# Reshaping a minibinder against a DinB family protein

The starting design was a 63-residue minibinder modelled against a DinB family protein from Bacteroidota. All structures and binding effects here were computed, and only experiments could confirm them.

Target sequence: MKQIPRPLPGTYPAYYASYISDLVGEDLSAALRYVSEDEWRTQEMVPDELWNHRYAPGKWTIKEVFQHIVDVERVFSYRALCIARNERASLPGMDENAYQDESRAGERTVPSIMREMEAVRHSTMELFDNFDDKALSRSGIANGNQITVPALGWIIAGHSAHHMRIIRERYLVQPLPSHGAAFTKALVR

Starting binder sequence: EEELTPEEEQMLEMFYRKFYGPDGERKRKRRFPEEIFRGTPREAFIRFRDSEDFDEISGRIFI

Structure prediction before any mutation:
Amino acid sequence: MKQIPRPLPGTYPAYYASYISDLVGEDLSAALRYVSEDEWRTQEMVPDELWNHRYAPGKWTIKEVFQHIVDVERVFSYRALCIARNERASLPGMDENAYQDESRAGERTVPSIMREMEAVRHSTMELFDNFDDKALSRSGIANGNQITVPALGWIIAGHSAHHMRIIRERYLVQPLPSHGAAFTKALVR
Amino acid sequence: EEELTPEEEQMLEMFYRKFYGPDGERKRKRRFPEEIFRGTPREAFIRFRDSEDFDEISGRIFI
Repeated sequence: MKQIPRPLPGTYPAYYASYISDLVGEDLSAALRYVSEDEWRTQEMVPDELWNHRYAPGKWTIKEVFQHIVDVERVFSYRALCIARNERASLPGMDENAYQDESRAGERTVPSIMREMEAVRHSTMELFDNFDDKALSRSGIANGNQITVPALGWIIAGHSAHHMRIIRERYLVQPLPSHGAAFTKALVR
Repeated sequence: EEELTPEEEQMLEMFYRKFYGPDGERKRKRRFPEEIFRGTPREAFIRFRDSEDFDEISGRIFI
């Protein structure tokens, strides 16, 4: 596996910094493997009745969150491919609500979603493993922001880890009455 | 006017592109409460940033 170290500050939009800095792993391959294990571990923790549950009004279900992770991984891998291939055009952003509306994630089985996630992750790892040093040095423009090929890989991992944390903290916690009320109030304000 | 850090200004720019057209008019509404968008786009972003849901929702919209 190609050694792709954590990207330096300045090679990605600063608002991704926490996604990258909080990851476990000395290189991208290690980070992606850890995140894959975290995804499966989290999936095993979810009771069957919660997969289509929303913990507050306007929130996605757990199935929808998992589908979003897969969709983002495909989009970011496409950006990485394009930029690695010296694409000079600005690459589009993603309308996450439109994608979610059309995904019909709630109609899928959990095993079906996990099979897609596994296949996409395998594709991602093969993609990054076969970039040479020149490709890994490239940057391009995606969603209006300058970003490098290694940063896209690390954000794939960090974005998944972020959502796995949210699932454990918000969906799987047995809320005390005061926690649930406070959370809903932040949206209504 | 609250002063934003350089990182927050980047997030405001992304927030603006996500929810507002070039004339400052809000794009077709998504699944956000109308109250979040009161006032200027900067005020709306600050209200979103300070919400308990910022951590989760930013992972959806800053992609």

The binder's first helix lay along the target's Ala14 and Tyr15 and reached its Asn143 and Glu96, while the second helix contacted target Asp101. Acidic residues on the fourth helix paired with the target's Lys59, Arg165 and Arg170. The backbone of binder Gly59 hydrogen-bonded to a cluster of target histidines, and the chain ended with Ile63 against the target's Phe76 and Met94.

Each trial altered the best design so far, the incumbent, and was compared with it.

## Trial 1: Met14 to Asp, Glu35 to Lys, Ser51 to His and Glu52 to Phe

With these replacements, the binder's engagement with the target was predicted to be severely impaired, and the starting design stayed. Binder Met14 had rested against target Tyr15, and the backbone of Glu52 had hydrogen-bonded to target Arg170. The loop residues Glu35 and Ser51 had made little or no contact.

The variant could not be placed reliably. Putting a charge where methionine had met an aromatic ring was a plausible cost, but no replacement was tested alone.

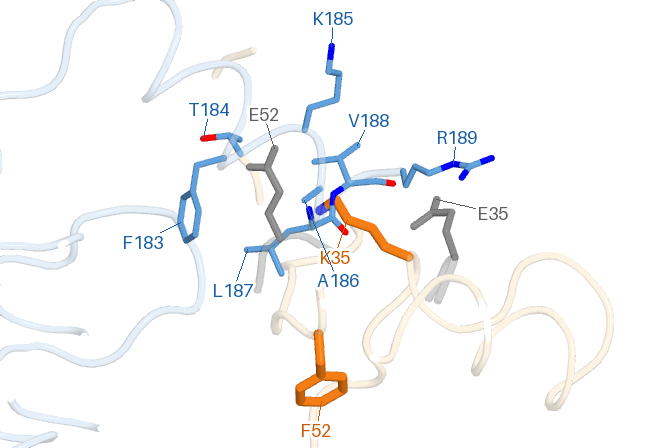
Binder Glu52 to Phe and Glu35 to Lys, overlaid on the earlier pose with target Phe183 to Arg189, with old side chains gray, new ones orange and target residues blue. Dashes in these pictures mark polar contacts in a single prediction; only those that persist from model to model count as bonds in the text.

## Trial 2: Lys18 to Tyr

In the Lys18 to Tyr variant, the binder's predicted hold on the target was stronger, and it became the incumbent. On the first helix, lysine had formed a salt bridge with target Glu96 and a hydrogen bond to the backbone of target Met94. Tyrosine instead both hydrogen-bonded to Glu96 and lay against it. Binder Arg60 gained a salt bridge to that glutamate, while Ile61 drew back from it.

A firm ring with a polar tip may have suited this spot better than a flexible charged chain.

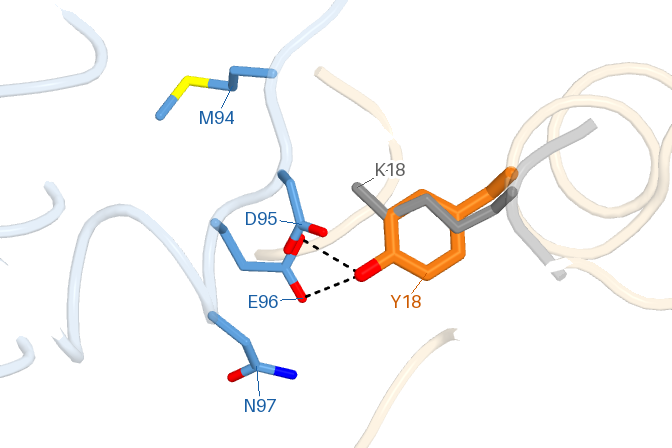
Binder Lys18 to Tyr beside target Met94, Asp95, Glu96 and Asn97.

## Trial 3: Glu7 to Gln

I'd call Glu7 to Gln about neutral for predicted binding, and it was not kept. Both side chains leaned on target Ala14 from the first helix. Their similar shapes suggested that this contact did not depend on charge.

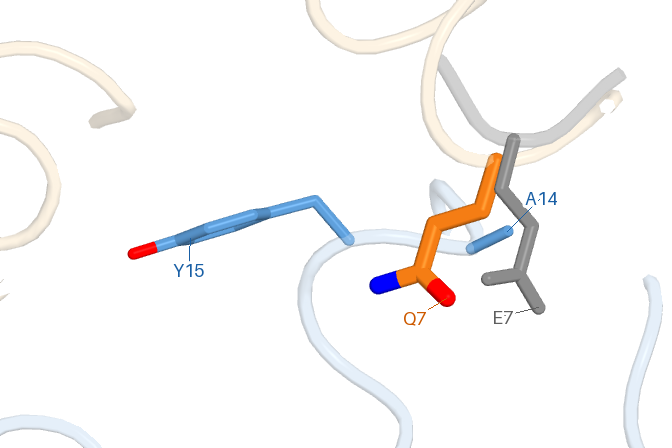
Binder Glu7 to Gln near target Ala14 and Tyr15.

## Trial 4: Arg17 to Glu, Arg30 to Lys, Asp53 to Ala and Ser58 to Asp

Taking on this set was expected to impair engagement greatly, so the incumbent stood. Binder Arg17 had hydrogen-bonded to the target's Asn143 and Asn145. Arg30 and Asp53 had formed salt bridges with target Asp101 and Lys59, respectively, and Ser58 had hydrogen-bonded to target Tyr15.

No dependable pose emerged. The set disturbed polar contacts across the interface, and the loss could not be traced to any one replacement.

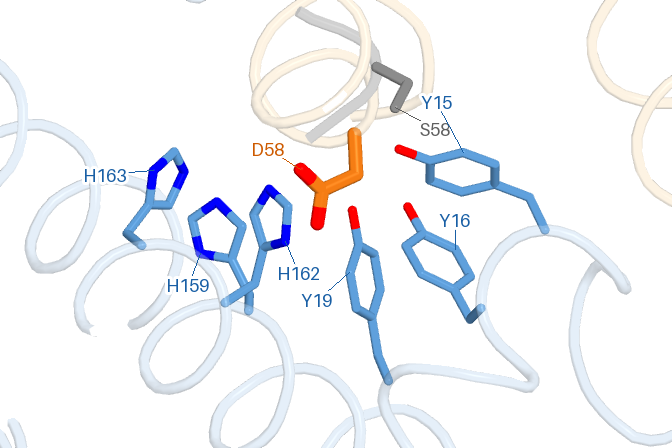
Binder Ser58 to Asp among target Tyr15, Tyr16, Tyr19, His159, His162 and His163.

## Trial 5: Arg31 to Gln

In the Arg31 to Gln variant, the modelled hold was weaker, and the replacement was dropped. Arginine had reached from the second helix to form a salt bridge with target Asp101, whereas glutamine only grazed the target's Gly58, Trp60 and Asn97. Binder Arg60 also lost its bridge to target Glu96. The shorter, neutral side chain apparently gave up a useful contact without supplying another.

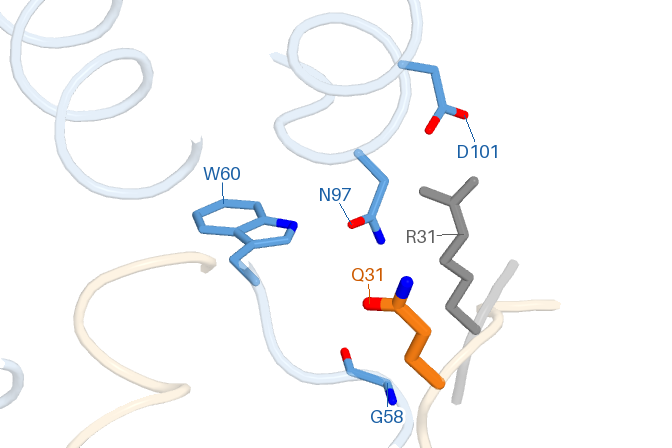
Binder Arg31 to Gln with target Gly58, Trp60, Asn97 and Asp101.

## Trial 6: Ile63 to Arg

I'd call Ile63 to Arg a heavy loser for predicted binding, and the incumbent remained. The terminal isoleucine had nestled against the target's Val72, Phe76 and Met94, with its backbone hydrogen-bonded to target Arg79. The arginine variant's placement was uncertain. A long, charged side chain was probably a poor match for a hydrophobic patch beside another arginine.

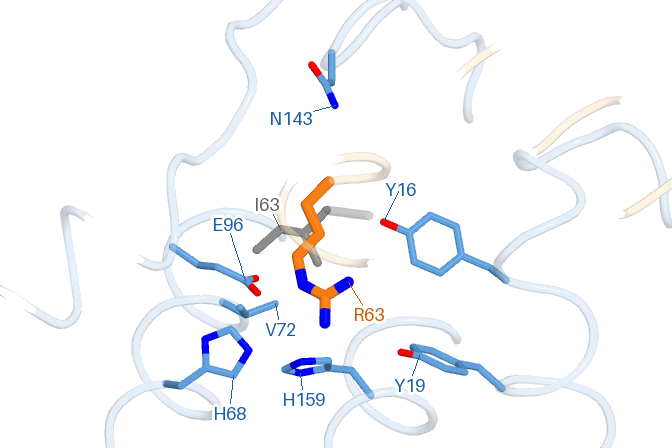
Binder Ile63 to Arg, with target residues including Tyr16, Tyr19, His68, Val72 and His159.

## Trial 7: Met14 to Leu, Ser58 to Glu, Ile61 to Arg and Phe62 to Met

With these replacements, engagement was predicted to suffer badly, and none was carried forward. The binder's Met14, Ser58 and Phe62 had all touched target Tyr15, while Ile61 had only brushed target Glu96.

The variant had no trustworthy pose. Reworking so much of the surface around Tyr15 may have spoiled the fit, although the replacement at 61 could also have contributed.

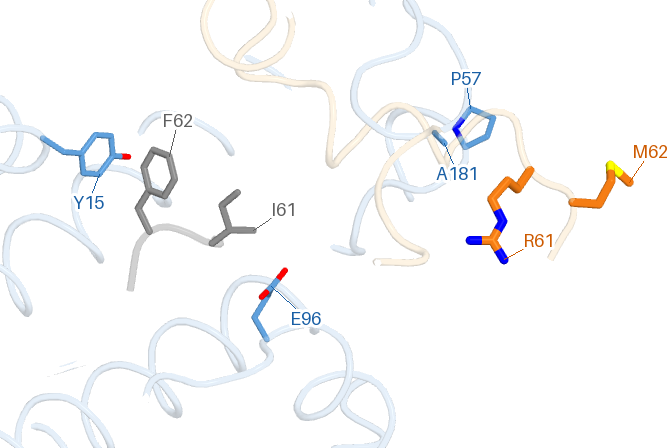
Binder Phe62 to Met and Ile61 to Arg, overlaid on the earlier pose with target Tyr15, Pro57, Glu96 and Ala181.

## Trial 8: Ile61 to Val

In the Ile61 to Val variant, the computed hold was much weaker, so isoleucine stayed. Either residue made only glancing contact with target Glu96 from the fourth helix. Binder Gln10 stopped resting against target Ala14, while Gly59 and Ile63 gained contacts with target histidines. These small shifts did not explain so large a loss.

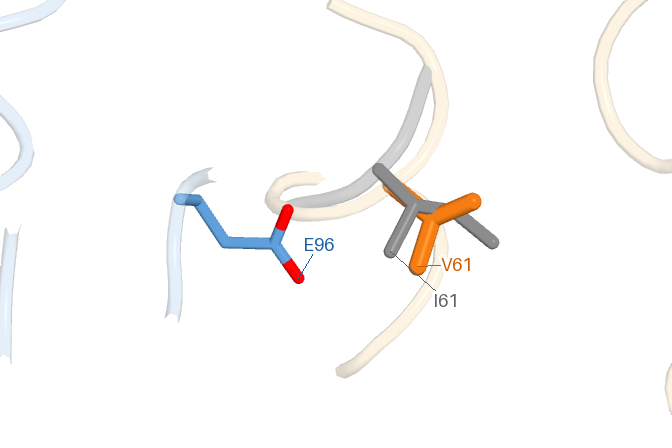
Binder Ile61 to Val beside target Glu96.

## Trial 9: Asp55 to Gly

I'd call Asp55 to Gly a severe setback for predicted binding, and it was discarded. Despite lying near the like charge of target Glu169, the aspartate had formed a salt bridge with target Arg165, and its backbone had hydrogen-bonded to target His162.

The glycine variant could not be positioned with confidence. Glycine removed the charge and may also have loosened the fourth helix.

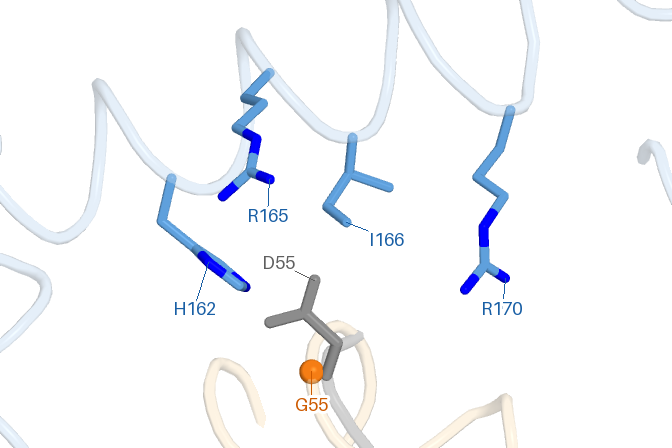
Binder Asp55 to Gly with target His162, Arg165, Ile166 and Arg170.

## Trial 10: Arg60 to Glu

Giving the binder Arg60 to Glu was expected to impair engagement sharply, and the incumbent held. From the fourth helix, arginine had lain against target Trp60, paired with target Glu96 and hydrogen-bonded to target Asn97. Glutamate instead hydrogen-bonded to the target's His68, His159 and His163, with its charge close to Glu96.

The pose shifted, and binder Gln10 lost its contacts with target Ala14. The new bonds seemingly could not offset the charge repulsion and displacement.

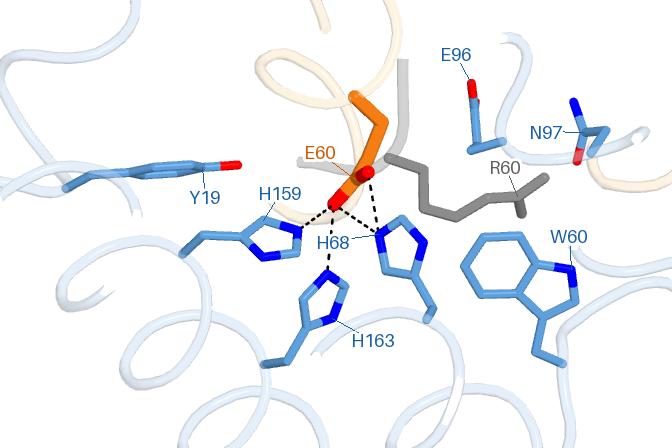
Binder Arg60 to Glu among target Trp60, His68, Glu96, Asn97, His159 and His163.

## Trial 11: Arg60 to Lys

In the Arg60 to Lys variant, the predicted hold was far weaker, and arginine was retained. Lysine still touched target Trp60 but lacked the links to target Glu96 and Asn97, and binder Arg30 lost its backbone hydrogen bond to Asn97 too. Positive charge alone appeared insufficient in this design, perhaps because lysine lacks arginine's broad hydrogen-bonding tip.

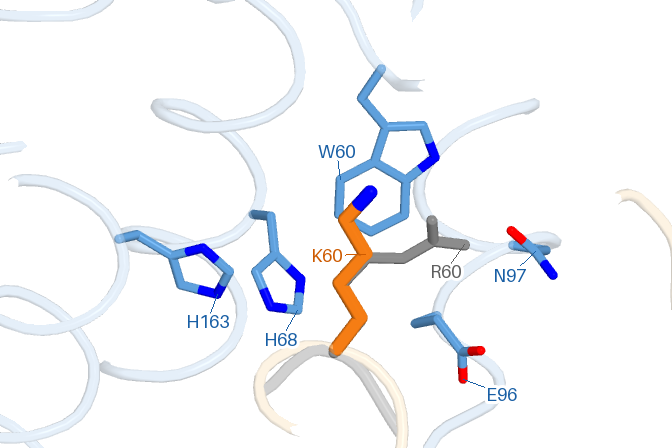
Binder Arg60 to Lys with target Trp60, His68, Glu96, Asn97 and His163.

## Trial 12: Lys29 to Glu

I'd call Lys29 to Glu a major loss for modelled binding, and it was not adopted. Lysine had formed a salt bridge with target Asp95, whereas glutamate found no lasting partner. The neighboring binder residues Arg30 and Arg31 also lost bonds to target Asn97 and Asp101, respectively. Reversing the charge probably made the second helix less welcome along this acidic stretch.

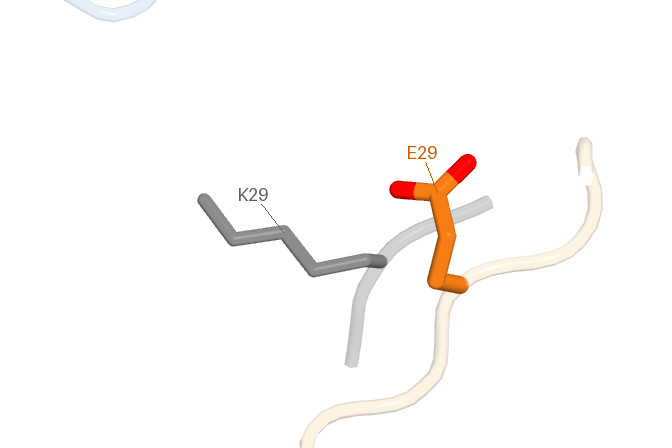
Binder Lys29 to Glu, with the old binder overlaid on the new pose and no target residue near enough to draw.

## Trial 13: Gln10 to Glu

With Gln10 to Glu, engagement was predicted to be enhanced, and the variant became the incumbent. Glutamate kept glutamine's hydrogen bond to the backbone of target Ala14 but leaned on target Pro13 instead of Ala14. Binder Met14 also reached Pro13, while Arg60 lost its bridge to target Glu96.

A carboxylate is a good acceptor for a backbone amide, which may have helped seat the first helix.

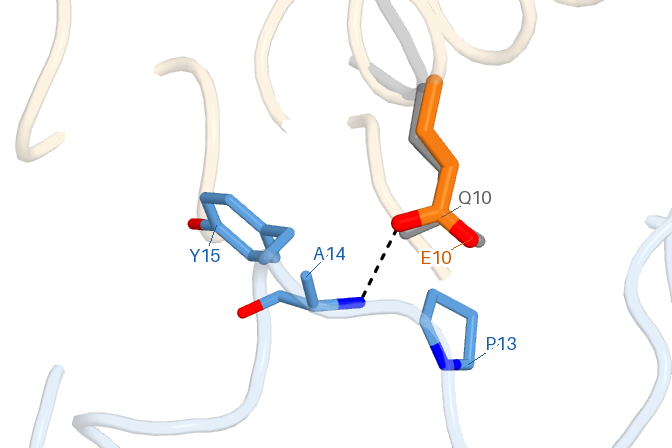
Binder Gln10 to Glu beside target Pro13, Ala14 and Tyr15.

## Trial 14: Arg60 to Lys with Glu10 in place

In this Arg60 to Lys variant, the computed hold was much weaker, and the incumbent was unchanged. Both side chains simply rested against target Trp60, so the local contacts did not explain the result. The losses lay elsewhere: binder Met14 left target Pro13, and binder Arg31 and Glu56 lost salt bridges to target Asp101 and Arg170, respectively.

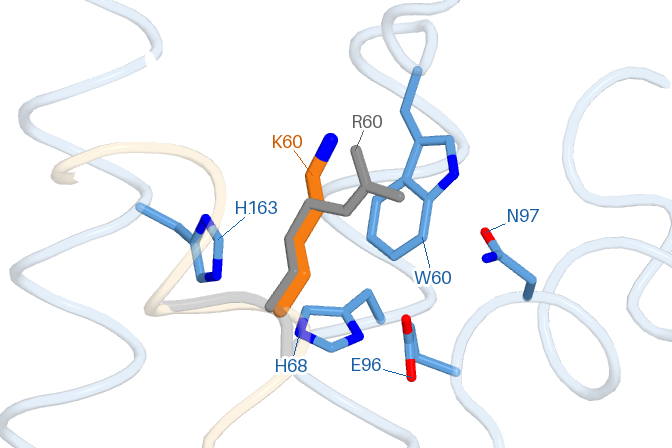
Binder Arg60 to Lys near target Trp60, His68, Glu96, Asn97 and His163.

## Trial 15: Glu7 to Ala, Arg31 to Tyr, Ile36 to Phe and Arg60 to Lys

I'd call this combination a winner for predicted binding, and it became the incumbent. Binder Tyr31 gave up arginine's bridge to target Asp101 but lay against target Glu96 and hydrogen-bonded to both Glu96 and Asn97. Binder Arg26 gained a salt bridge to target Asp95. Ala7 only skimmed target Ala14, loop position 36 still made no stable contact, and Lys60 stayed against target Trp60.

Lysine at 60 had fared badly alone, so its setting seemed to matter. Tyr31 may have compensated by engaging the residues Arg60 had once held, but no variant isolated its effect.

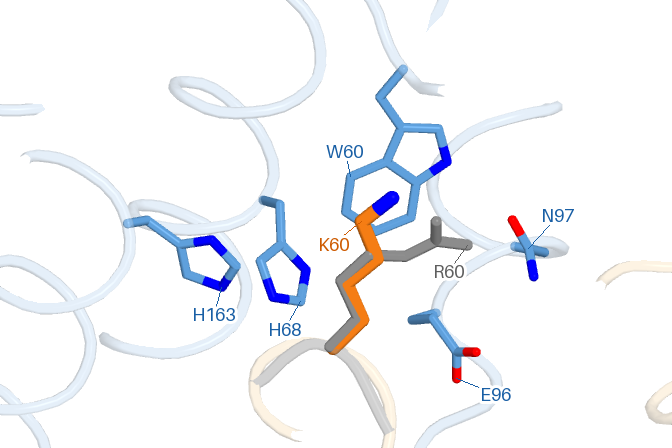
Binder Arg60 to Lys, from the combined variant, with target Trp60, His68, Glu96, Asn97 and His163.

## The resulting design

The design from trial 15 was the best overall, with a confidently modelled interface and far better predicted binding than the start. It carried Glu7 to Ala, Gln10 to Glu, Lys18 to Tyr, Arg31 to Tyr, Ile36 to Phe and Arg60 to Lys.

Final binder sequence: EEELTPAEEEMLEMFYRYFYGPDGERKRKRYFPEEFFRGTPREAFIRFRDSEDFDEISGKIFI

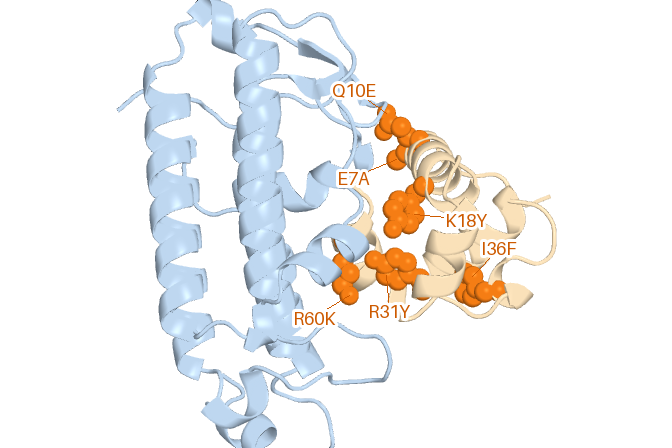
The whole final complex, with the target pale blue, the binder pale orange and side chains that differ from the start as orange spheres.

## What this target wants from a binder

Along the target's acidic stretch from Asp95 to Asp101, the predictions favored tyrosine at binder position 18 and positive side chains on the second helix. Position 31 did best with a side chain able to bond to that stretch, either arginine or, within a combination, tyrosine. Position 60 preferred arginine, with lysine succeeding only alongside other replacements.

Around target Pro13 to Tyr15, the predictions favored glutamate at binder position 10. The best design also kept Met14, Ser58 and Phe62 against Tyr15, and Arg17 by target Asn143, though none was tested singly. Toward the binder's end, the models favored aspartate at 55 facing target Arg165, isoleucine at 61, and a hydrophobic side chain at 63 against the target's Val72, Phe76 and Met94.

The predictions argued against negative charge at binder positions 29 and 60, glutamine at 31, glycine at 55, arginine at 63, and even the small trim to valine at 61.